The binder covered a patch of a Nitrospirota cyclase where a helix bearing exposed hydrophobic side chains lay beside a strand, with charged residues around the rim. The binder, an 85-residue minibinder, met this surface with its third and fourth helices.

Target sequence: MDMPTYMLMRLKVRDFFTWKKIYDTQLMKRIEVGLIEKYLFQGTDDTTEVTILYQAKDLARARAFSASPELRERMEKAGVVKGPEIYFLNSYSEAVAMASGF

Starting binder: SKEKEKFNLLLDAIIEILKEQFKENPEEFEYIAKKIKKFAKKNPGDKNALLQAVTDLASDKISDRKQFLSLAKKIDKVNKEIEAL

Predicted complex (target, then binder):
Amino acid sequence: MDMPTYMLMRLKVRDFFTWKKIYDTQLMKRIEVGLIEKYLFQGTDDTTEVTILYQAKDLARARAFSASPELRERMEKAGVVKGPEIYFLNSYSEAVAMASGF
Amino acid sequence: SKEKEKFNLLLDAIIEILKEQFKENPEEFEYIAKKIKKFAKKNPGDKNALLQAVTDLASDKISDRKQFLSLAKKIDKVNKEIEAL
Repeated sequence: MDMPTYMLMRLKVRDFFTWKKIYDTQLMKRIEVGLIEKYLFQGTDDTTEVTILYQAKDLARARAFSASPELRERMEKAGVVKGPEIYFLNSYSEAVAMASGF
Repeated sequence: SKEKEKFNLLLDAIIEILKEQFKENPEEFEYIAKKIKKFAKKNPGDKNALLQAVTDLASDKISDRKQFLSLAKKIDKVNKEIEAL
């Protein structure tokens, strides 16, 4: 429960600004499924390659959403043409820091 | 402009919501309010950036999921009311 869990998402979009505009409207949905954006990256060689790192505050809800038809529908409407590729991750460095008590 | 006025109304409403949320911890309220006001000065009129910054800061200070969701819903409700003006 207390160890930070993350969700890494990679996708390719038709147009970054069109996608970003729609992405911004979905903040409450992200909050409802426990996803807090920490970084939003664009590929250095291709700005339509998008990578997002979220903290997953509620792993069960995030997993369910990531597998849902709702996510696929939202991605299609936003102009996602490849992906999403989704990975759930634990932070090894934060786990070590917590065990050290610093 | 009308969008600038709506942004300022949203900022003021968010600050009042946070003041109530952290009424038992005024030092924490002052810290968060200061950071949000600074962010708003650097990003004037950008409502979506403001909402994300508020959400990011509040998520670090509120560990209880139900309490955090309740706060987020209050902010979302006010945002929608101001958009309708």

All structures and outcomes reflect a model's prediction of the interface, and none was measured in a laboratory. Every substitution was made in the binder, and each round was compared with the running best, which changed only after a predicted gain.

## Round 1: Asp60

Asp60 in helix 3, which formed a salt bridge with target Lys38, was changed to Trp. Predicted affinity was lower, and the variant could not be placed on the target with confidence. The lost charge pair or the bulky ring may have been responsible.

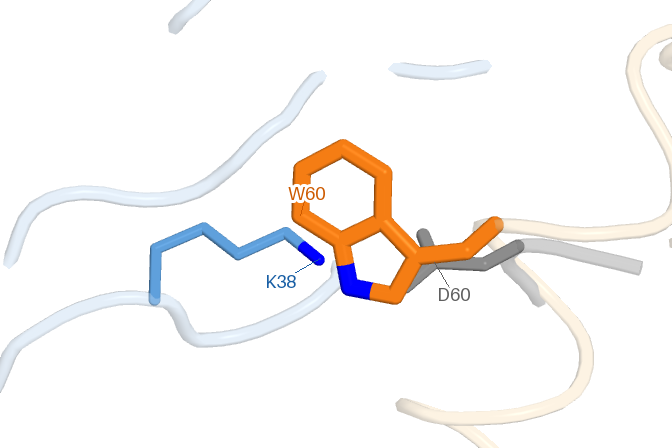
Asp60 to Trp beside target Lys38, with the old side chain gray, the new one orange and target residues blue. Throughout, dashed lines are the polar contacts of just the one model drawn; the text goes by what most predictions agree on, which may be fewer bonds.

## Round 2: Arg65

Arg65 to Leu replaced a helix 4 residue that hydrogen-bonded to the backbone of target Glu32, paired with target Asp58 and lay against the like-charged target Arg61. The result was a predicted loss. No reliable binding arrangement emerged, suggesting that this version of the binder depended on the arginine's polar contacts.

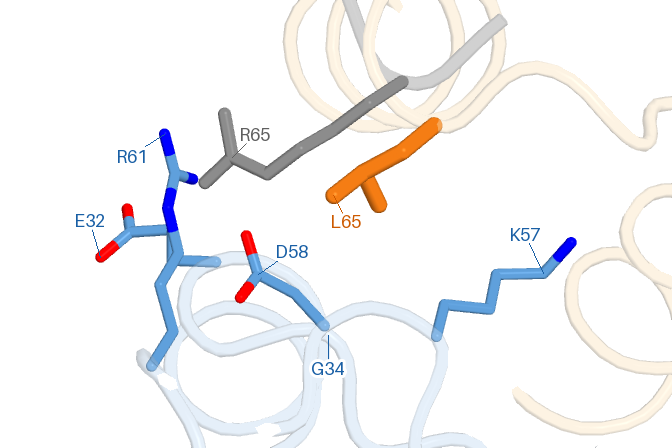
Arg65 to Leu with target Glu32, Asp58 and Arg61.

## Round 3: Lys73

Lys73 in helix 4, which only grazed target Met28, became Met. Predicted affinity was essentially unchanged. The methionine made the same marginal contact, so its hydrophobic side chain probably found little to bury.

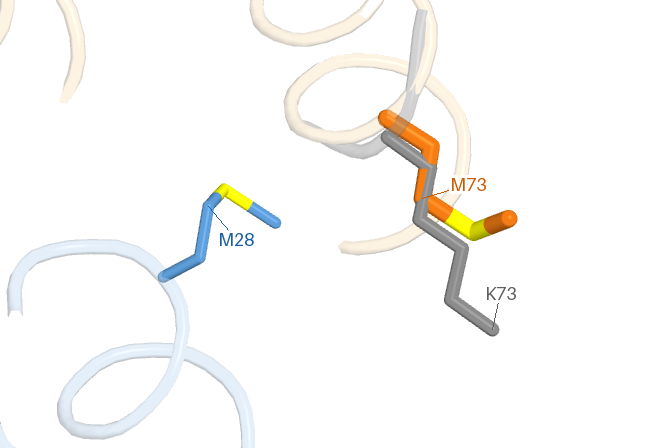
Lys73 to Met near target Met28.

## Round 4: Asn48 and Phe68

Asn48 to Thr in helix 3 was paired with Phe68 to His in helix 4. The asparagine had rested on target Asp24, and the phenylalanine on target Ile31 and Ile36. The variant was predicted to bind more weakly, and its placement was uncertain. Polar histidine may have suited the isoleucines poorly, but neither substitution was tested alone.

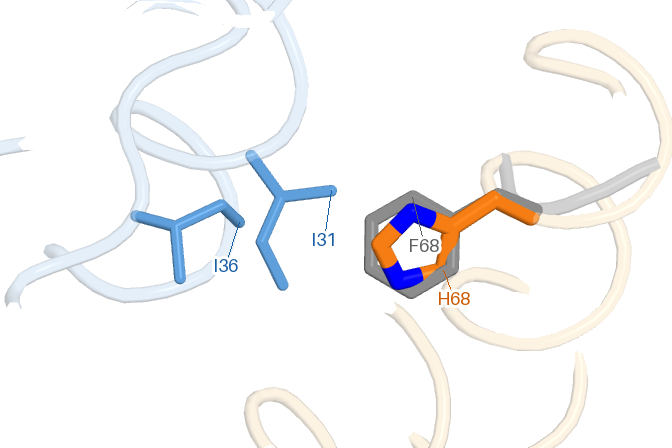
Phe68 to His, laid onto the earlier design's pose, with target Ile31 and Ile36.

## Round 5: Ala72

Ala72 to Phe enlarged a helix 4 residue that sat against target Met28 and Ile31. Predicted affinity was higher, and the variant became the running best. The ring kept both partners, while binder Thr55 gained contact with target Ile36. The larger side chain probably covered this hydrophobic surface more fully than a methyl group could.

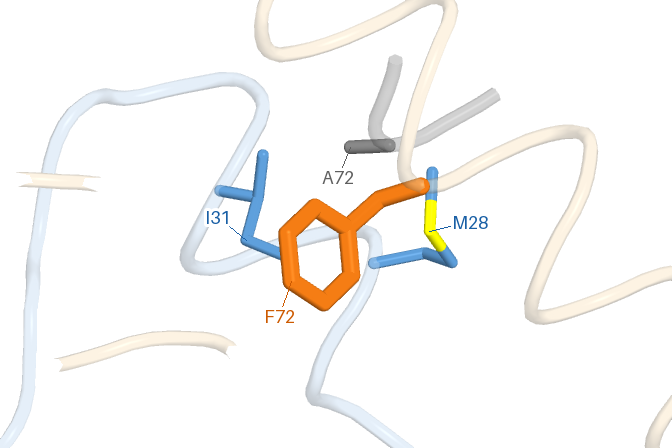
Ala72 to Phe with target Met28 and Ile31.

## Round 6: Asp56, Arg65, Phe68 and Asp76

This round combined Asp56 to Ser in helix 3 with Arg65 to Leu, Phe68 to Ile and Asp76 to Met in helix 4. In the running best, Asp56 paired with target Lys38, Arg65 met target Glu32 and Arg61, Phe68 covered target Ile31 and Ile36, and Asp76 touched target Met28. Together they gave a predicted gain and were carried forward.

Ser56 hydrogen-bonded to target Lys38, including through the backbone. Leu65 lay against target Gly34 and Arg61, Ile68 against target Lys57, and Met76 against target Met28. Elsewhere in the binder, Thr55 reached target Leu27, Asp60 regained its salt bridge to target Lys38, and Ile62 formed a backbone hydrogen bond with target Lys57, although Asn48 lost a hydrogen bond to target Asp24. The interface appeared to have resettled, which may explain why Leu65, unfavorable alone, was accommodated here.

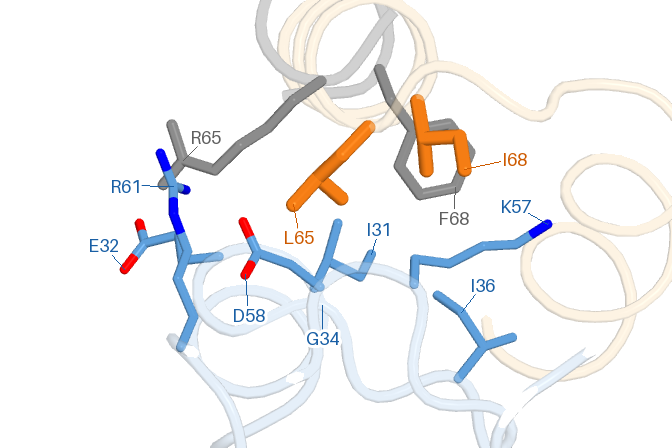
Arg65 to Leu and Phe68 to Ile with target Ile31, Gly34, Ile36, Lys57 and Arg61.

## Round 7: Lys42 and Lys66

Lys42 to Arg in helix 2 and Lys66 to Glu in helix 4 altered residues with no persistent target contact. The variant was predicted to bind more tightly and became the running best. Glu66 formed a salt bridge with target Arg61, while Arg42 remained uninvolved. The charge reversal was the likelier cause, though it was not isolated.

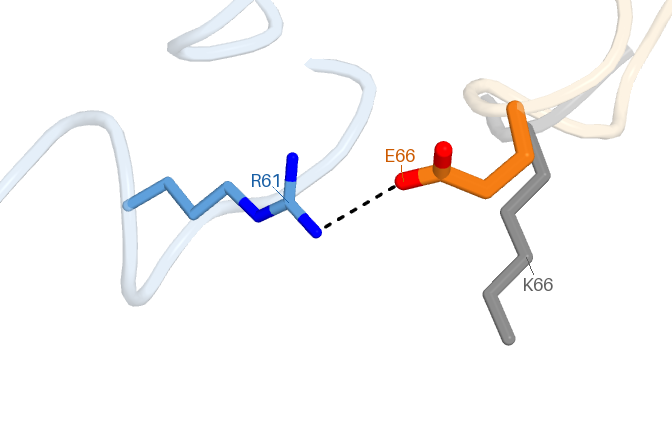
Lys66 to Glu with target Arg61.

## Round 8: Gln52

Gln52 in helix 3, which lay against target Glu37 and hydrogen-bonded to its backbone, was changed to Met. A predicted loss followed. Methionine preserved the packing but could not donate the hydrogen bond, which probably accounted for the difference.

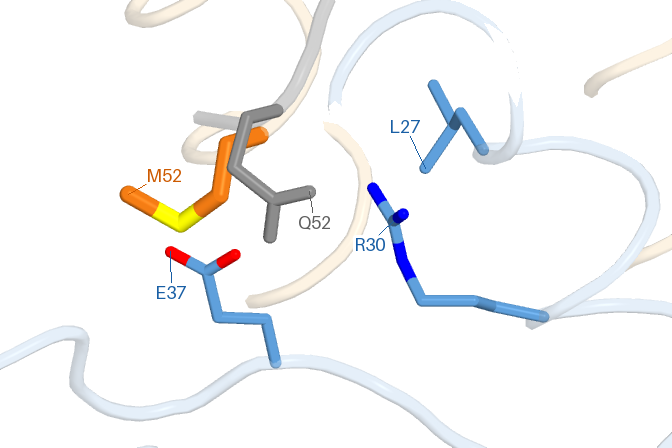
Gln52 to Met with target Leu27, Arg30 and Glu37.

## Round 9: Thr55

Thr55 to Ala shortened a helix 3 residue in contact with target Leu27, Ile31 and Ile36. Predicted affinity was higher, and the substitution was kept. Alanine only brushed those residues, so the contacts did not explain the gain. Removing a hydroxyl from hydrophobic surroundings may have helped.

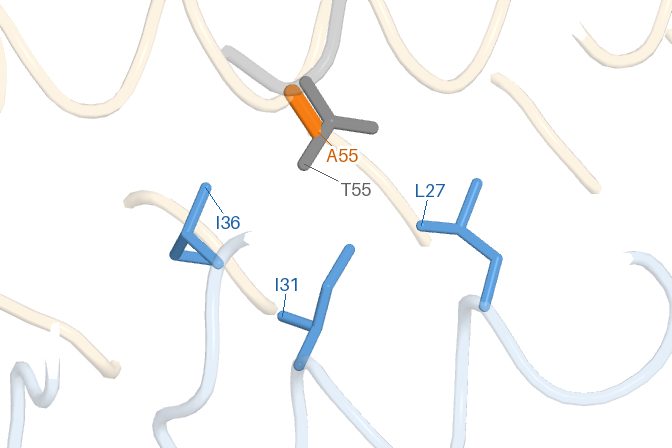
Thr55 to Ala with target Leu27, Ile31 and Ile36.

## Round 10: Ser59

Ser59 in helix 3 became Tyr. The serine had touched target Ile36, hydrogen-bonded to target Lys38 and Gln55, and made a backbone hydrogen bond with target Lys57. Predicted affinity was far lower. Tyrosine reached target Gly34 and Leu35 but gave up the bonds to target Lys38 and Gln55, and binder Ser56 also lost its bonds to that lysine. The ring probably disrupted a closely fitted polar network.

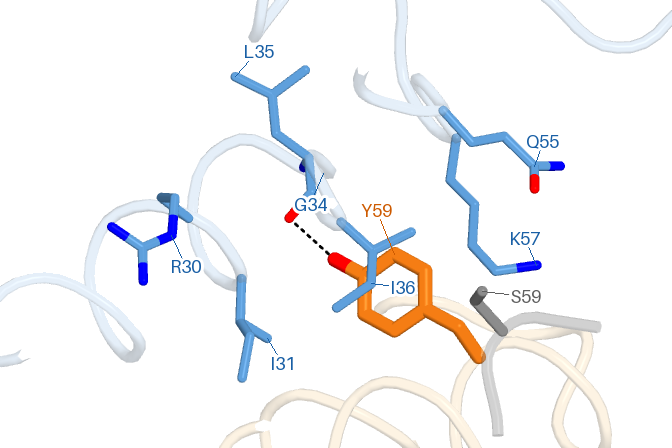
Ser59 to Tyr with target Gly34, Leu35, Ile36, Gln55 and Lys57.

## Round 11: Leu51, Ser59, Ile62 and Phe72

The substitutions were Leu51 to Val, Ser59 to Thr, Ile62 to Leu and Phe72 to Tyr. In helix 3, Leu51 had grazed target Leu27 and Ser59 had held its polar network. Ile62 in the loop had bonded to target Lys57, and Phe72 had covered target Leu27, Met28 and Ile31. The predicted loss was large, with no dependable model of the complex. Crowding at position 59 or a buried hydroxyl at 72 could have contributed.

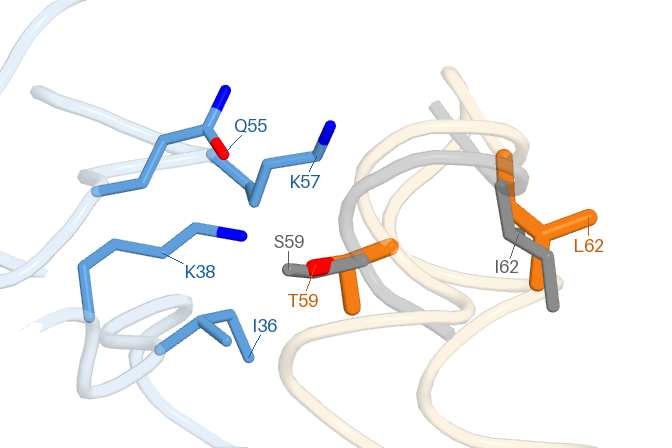
Ser59 to Thr and Ile62 to Leu with target Ile36, Lys38, Gln55 and Lys57.

## Round 12: Gln52, Ser59, Ile68 and Leu69

Gln52 to Lys and Ser59 to Gln altered hydrogen-bonding partners of the target strands. In helix 4, Ile68 to Phe and Leu69 to Glu replaced residues resting on target Lys57 and on target Ile31 and Glu32, respectively. The variant was predicted to bind far more weakly.

Lys52 paired with target Glu37 but approached target Lys20, Glu69 sat beside target Glu32, and Phe68 regained target Ile31 and Ile36. Gln59 lacked the bond to target Lys38, binder Ser56 lost its backbone bond to that lysine, and binder Phe72 left target Met28. Charge repulsion and lost hydrogen bonds plausibly outweighed the added contacts.

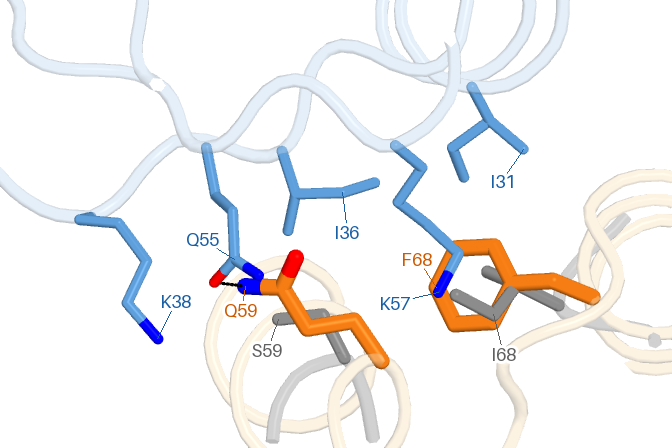
Ser59 to Gln and Ile68 to Phe with target Ile31, Ile36, Lys38, Gln55 and Lys57.

## Round 13: Ser59 and Leu69

Ser59 to Tyr, within the polar network, was combined with Leu69 to Tyr, over target Ile31 and Glu32. A large predicted loss resulted. Tyr69 added contact with target Met28 and Tyr59 bonded to the backbone of target Gly34, but binder positions 56 and 59 again lost bonds to target Lys38. Extra packing apparently could not compensate.

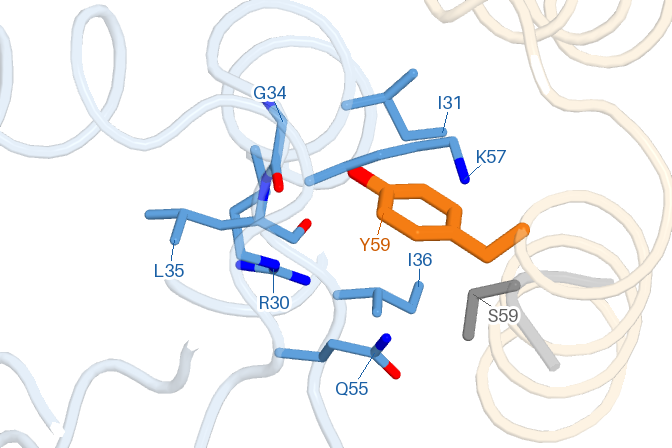
Ser59 to Tyr with target Gly34, Ile36, Gln55 and Lys57.

## Round 14: Ala13, Gln21, Gln67 and Phe72

Ala13 to Val and Gln21 to Glu in helix 1 accompanied Gln67 to Glu and Phe72 to Met in helix 4. Only Phe72 had steadily engaged the target, at Leu27, Met28 and Ile31. Predicted affinity stayed about level, and the running best stood. Met72 retained target Met28 and Ile31, suggesting that another large hydrophobic residue could serve there.

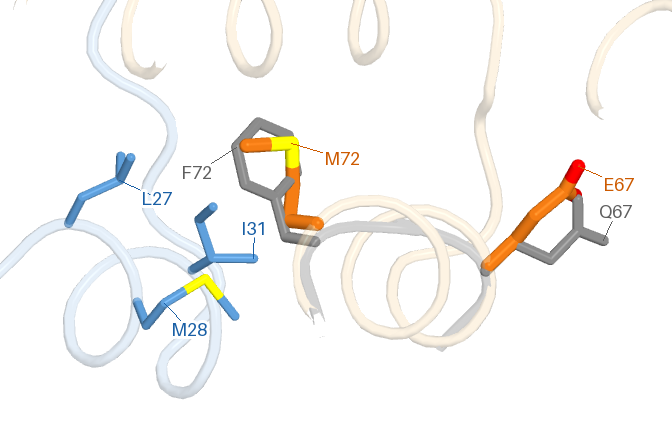
Phe72 to Met and Gln67 to Glu with target Leu27, Met28 and Ile31.

## Round 15: Lys73

Lys73 to Arg preserved the charge of a residue at the fringe of target Met28. There was no appreciable predicted change, and it was not adopted. Arginine likewise only skimmed the methionine, consistent with a peripheral role.

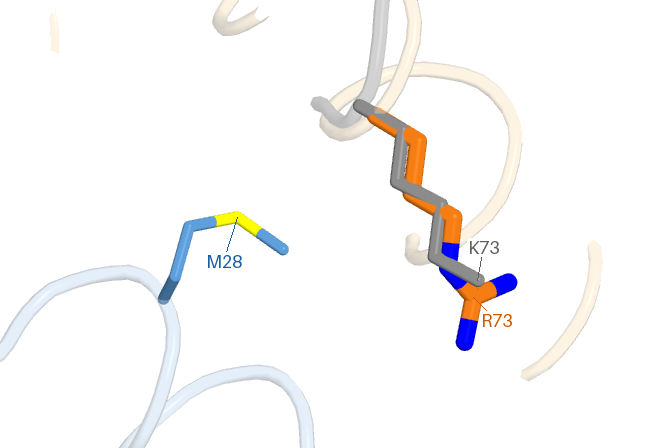
Lys73 to Arg near target Met28.

## Round 16: Asp60 and Glu66

Asp60 to Ser and Glu66 to Met replaced the acidic partners of target Lys38 and Arg61, respectively. Predicted affinity was lower. Ser60 made no lasting contact, Met66 scarcely reached target Arg61, and binder Leu65 lost its packing against target Lys57 and Arg61. One or both salt bridges probably helped seat the neighboring residues.

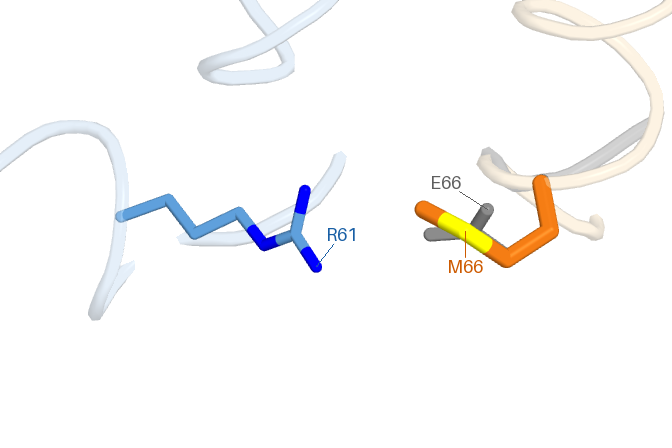
Glu66 to Met with target Arg61.

## Round 17: Leu69 and Lys73

Leu69 to Ile was combined with Lys73 to Arg. The leucine had lain on target Ile31 and Glu32, and the lysine had grazed target Met28. The pair produced a predicted gain and was kept. Ile69 held the same partners, Arg73 lightly touched target Met28 and Glu32, and binder Met76 lost its packing on target Met28. Arg73 had been neutral alone, which pointed to Ile69 or the combination, but the contacts offered no clear reason.

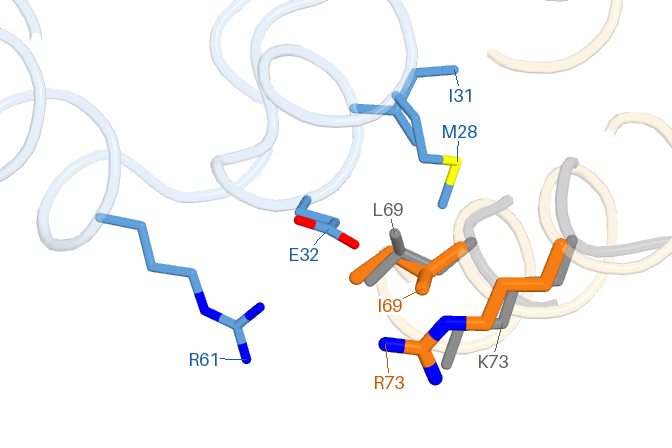
Leu69 to Ile and Lys73 to Arg with target Met28, Ile31, Glu32 and Arg61.

## What the predictions favored

The round 17 design was the best overall, with a confidently modelled interface and far higher predicted affinity than the starting binder.

Final binder: SKEKEKFNLLLDAIIEILKEQFKENPEEFEYIAKKIKKFAKRNPGDKNALLQAVASLASDKISDLEQIISLFRKIMKVNKEIEAL

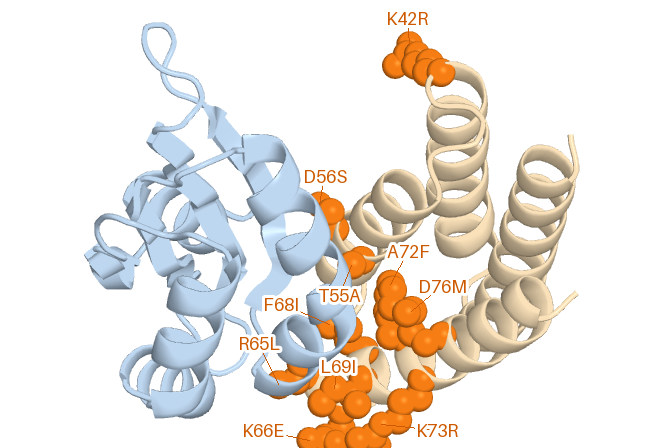
The final complex, with the target pale blue, the binder pale orange and side chains that differ from the start as orange spheres.

Along the target strands, the predictions favored hydrogen bonding: Gln52 to the backbone of target Glu37, and small serines at 56 and 59 to target Lys38. Backbone bonds from binder positions 59 and 62 held target Lys57, while acidic residues at 60 and 66 complemented target Lys38 and Arg61.

Over the target helix, they favored a large hydrophobic residue at 72 against target Met28 and Ile31, with Ile69 alongside, a small Ala55 nearby and Asn48 retained on target Asp24. Aliphatic Leu65 and Ile68, adopted within a combined change, packed around target Lys57.

The predictions argued against removing the salt bridges or the Gln52 hydrogen bond and, less directly, against introducing like charges near target Lys20 or Glu32. The clearest change to avoid was enlarging Ser59: every variant that did so showed a large predicted loss, although only tyrosine was tested alone.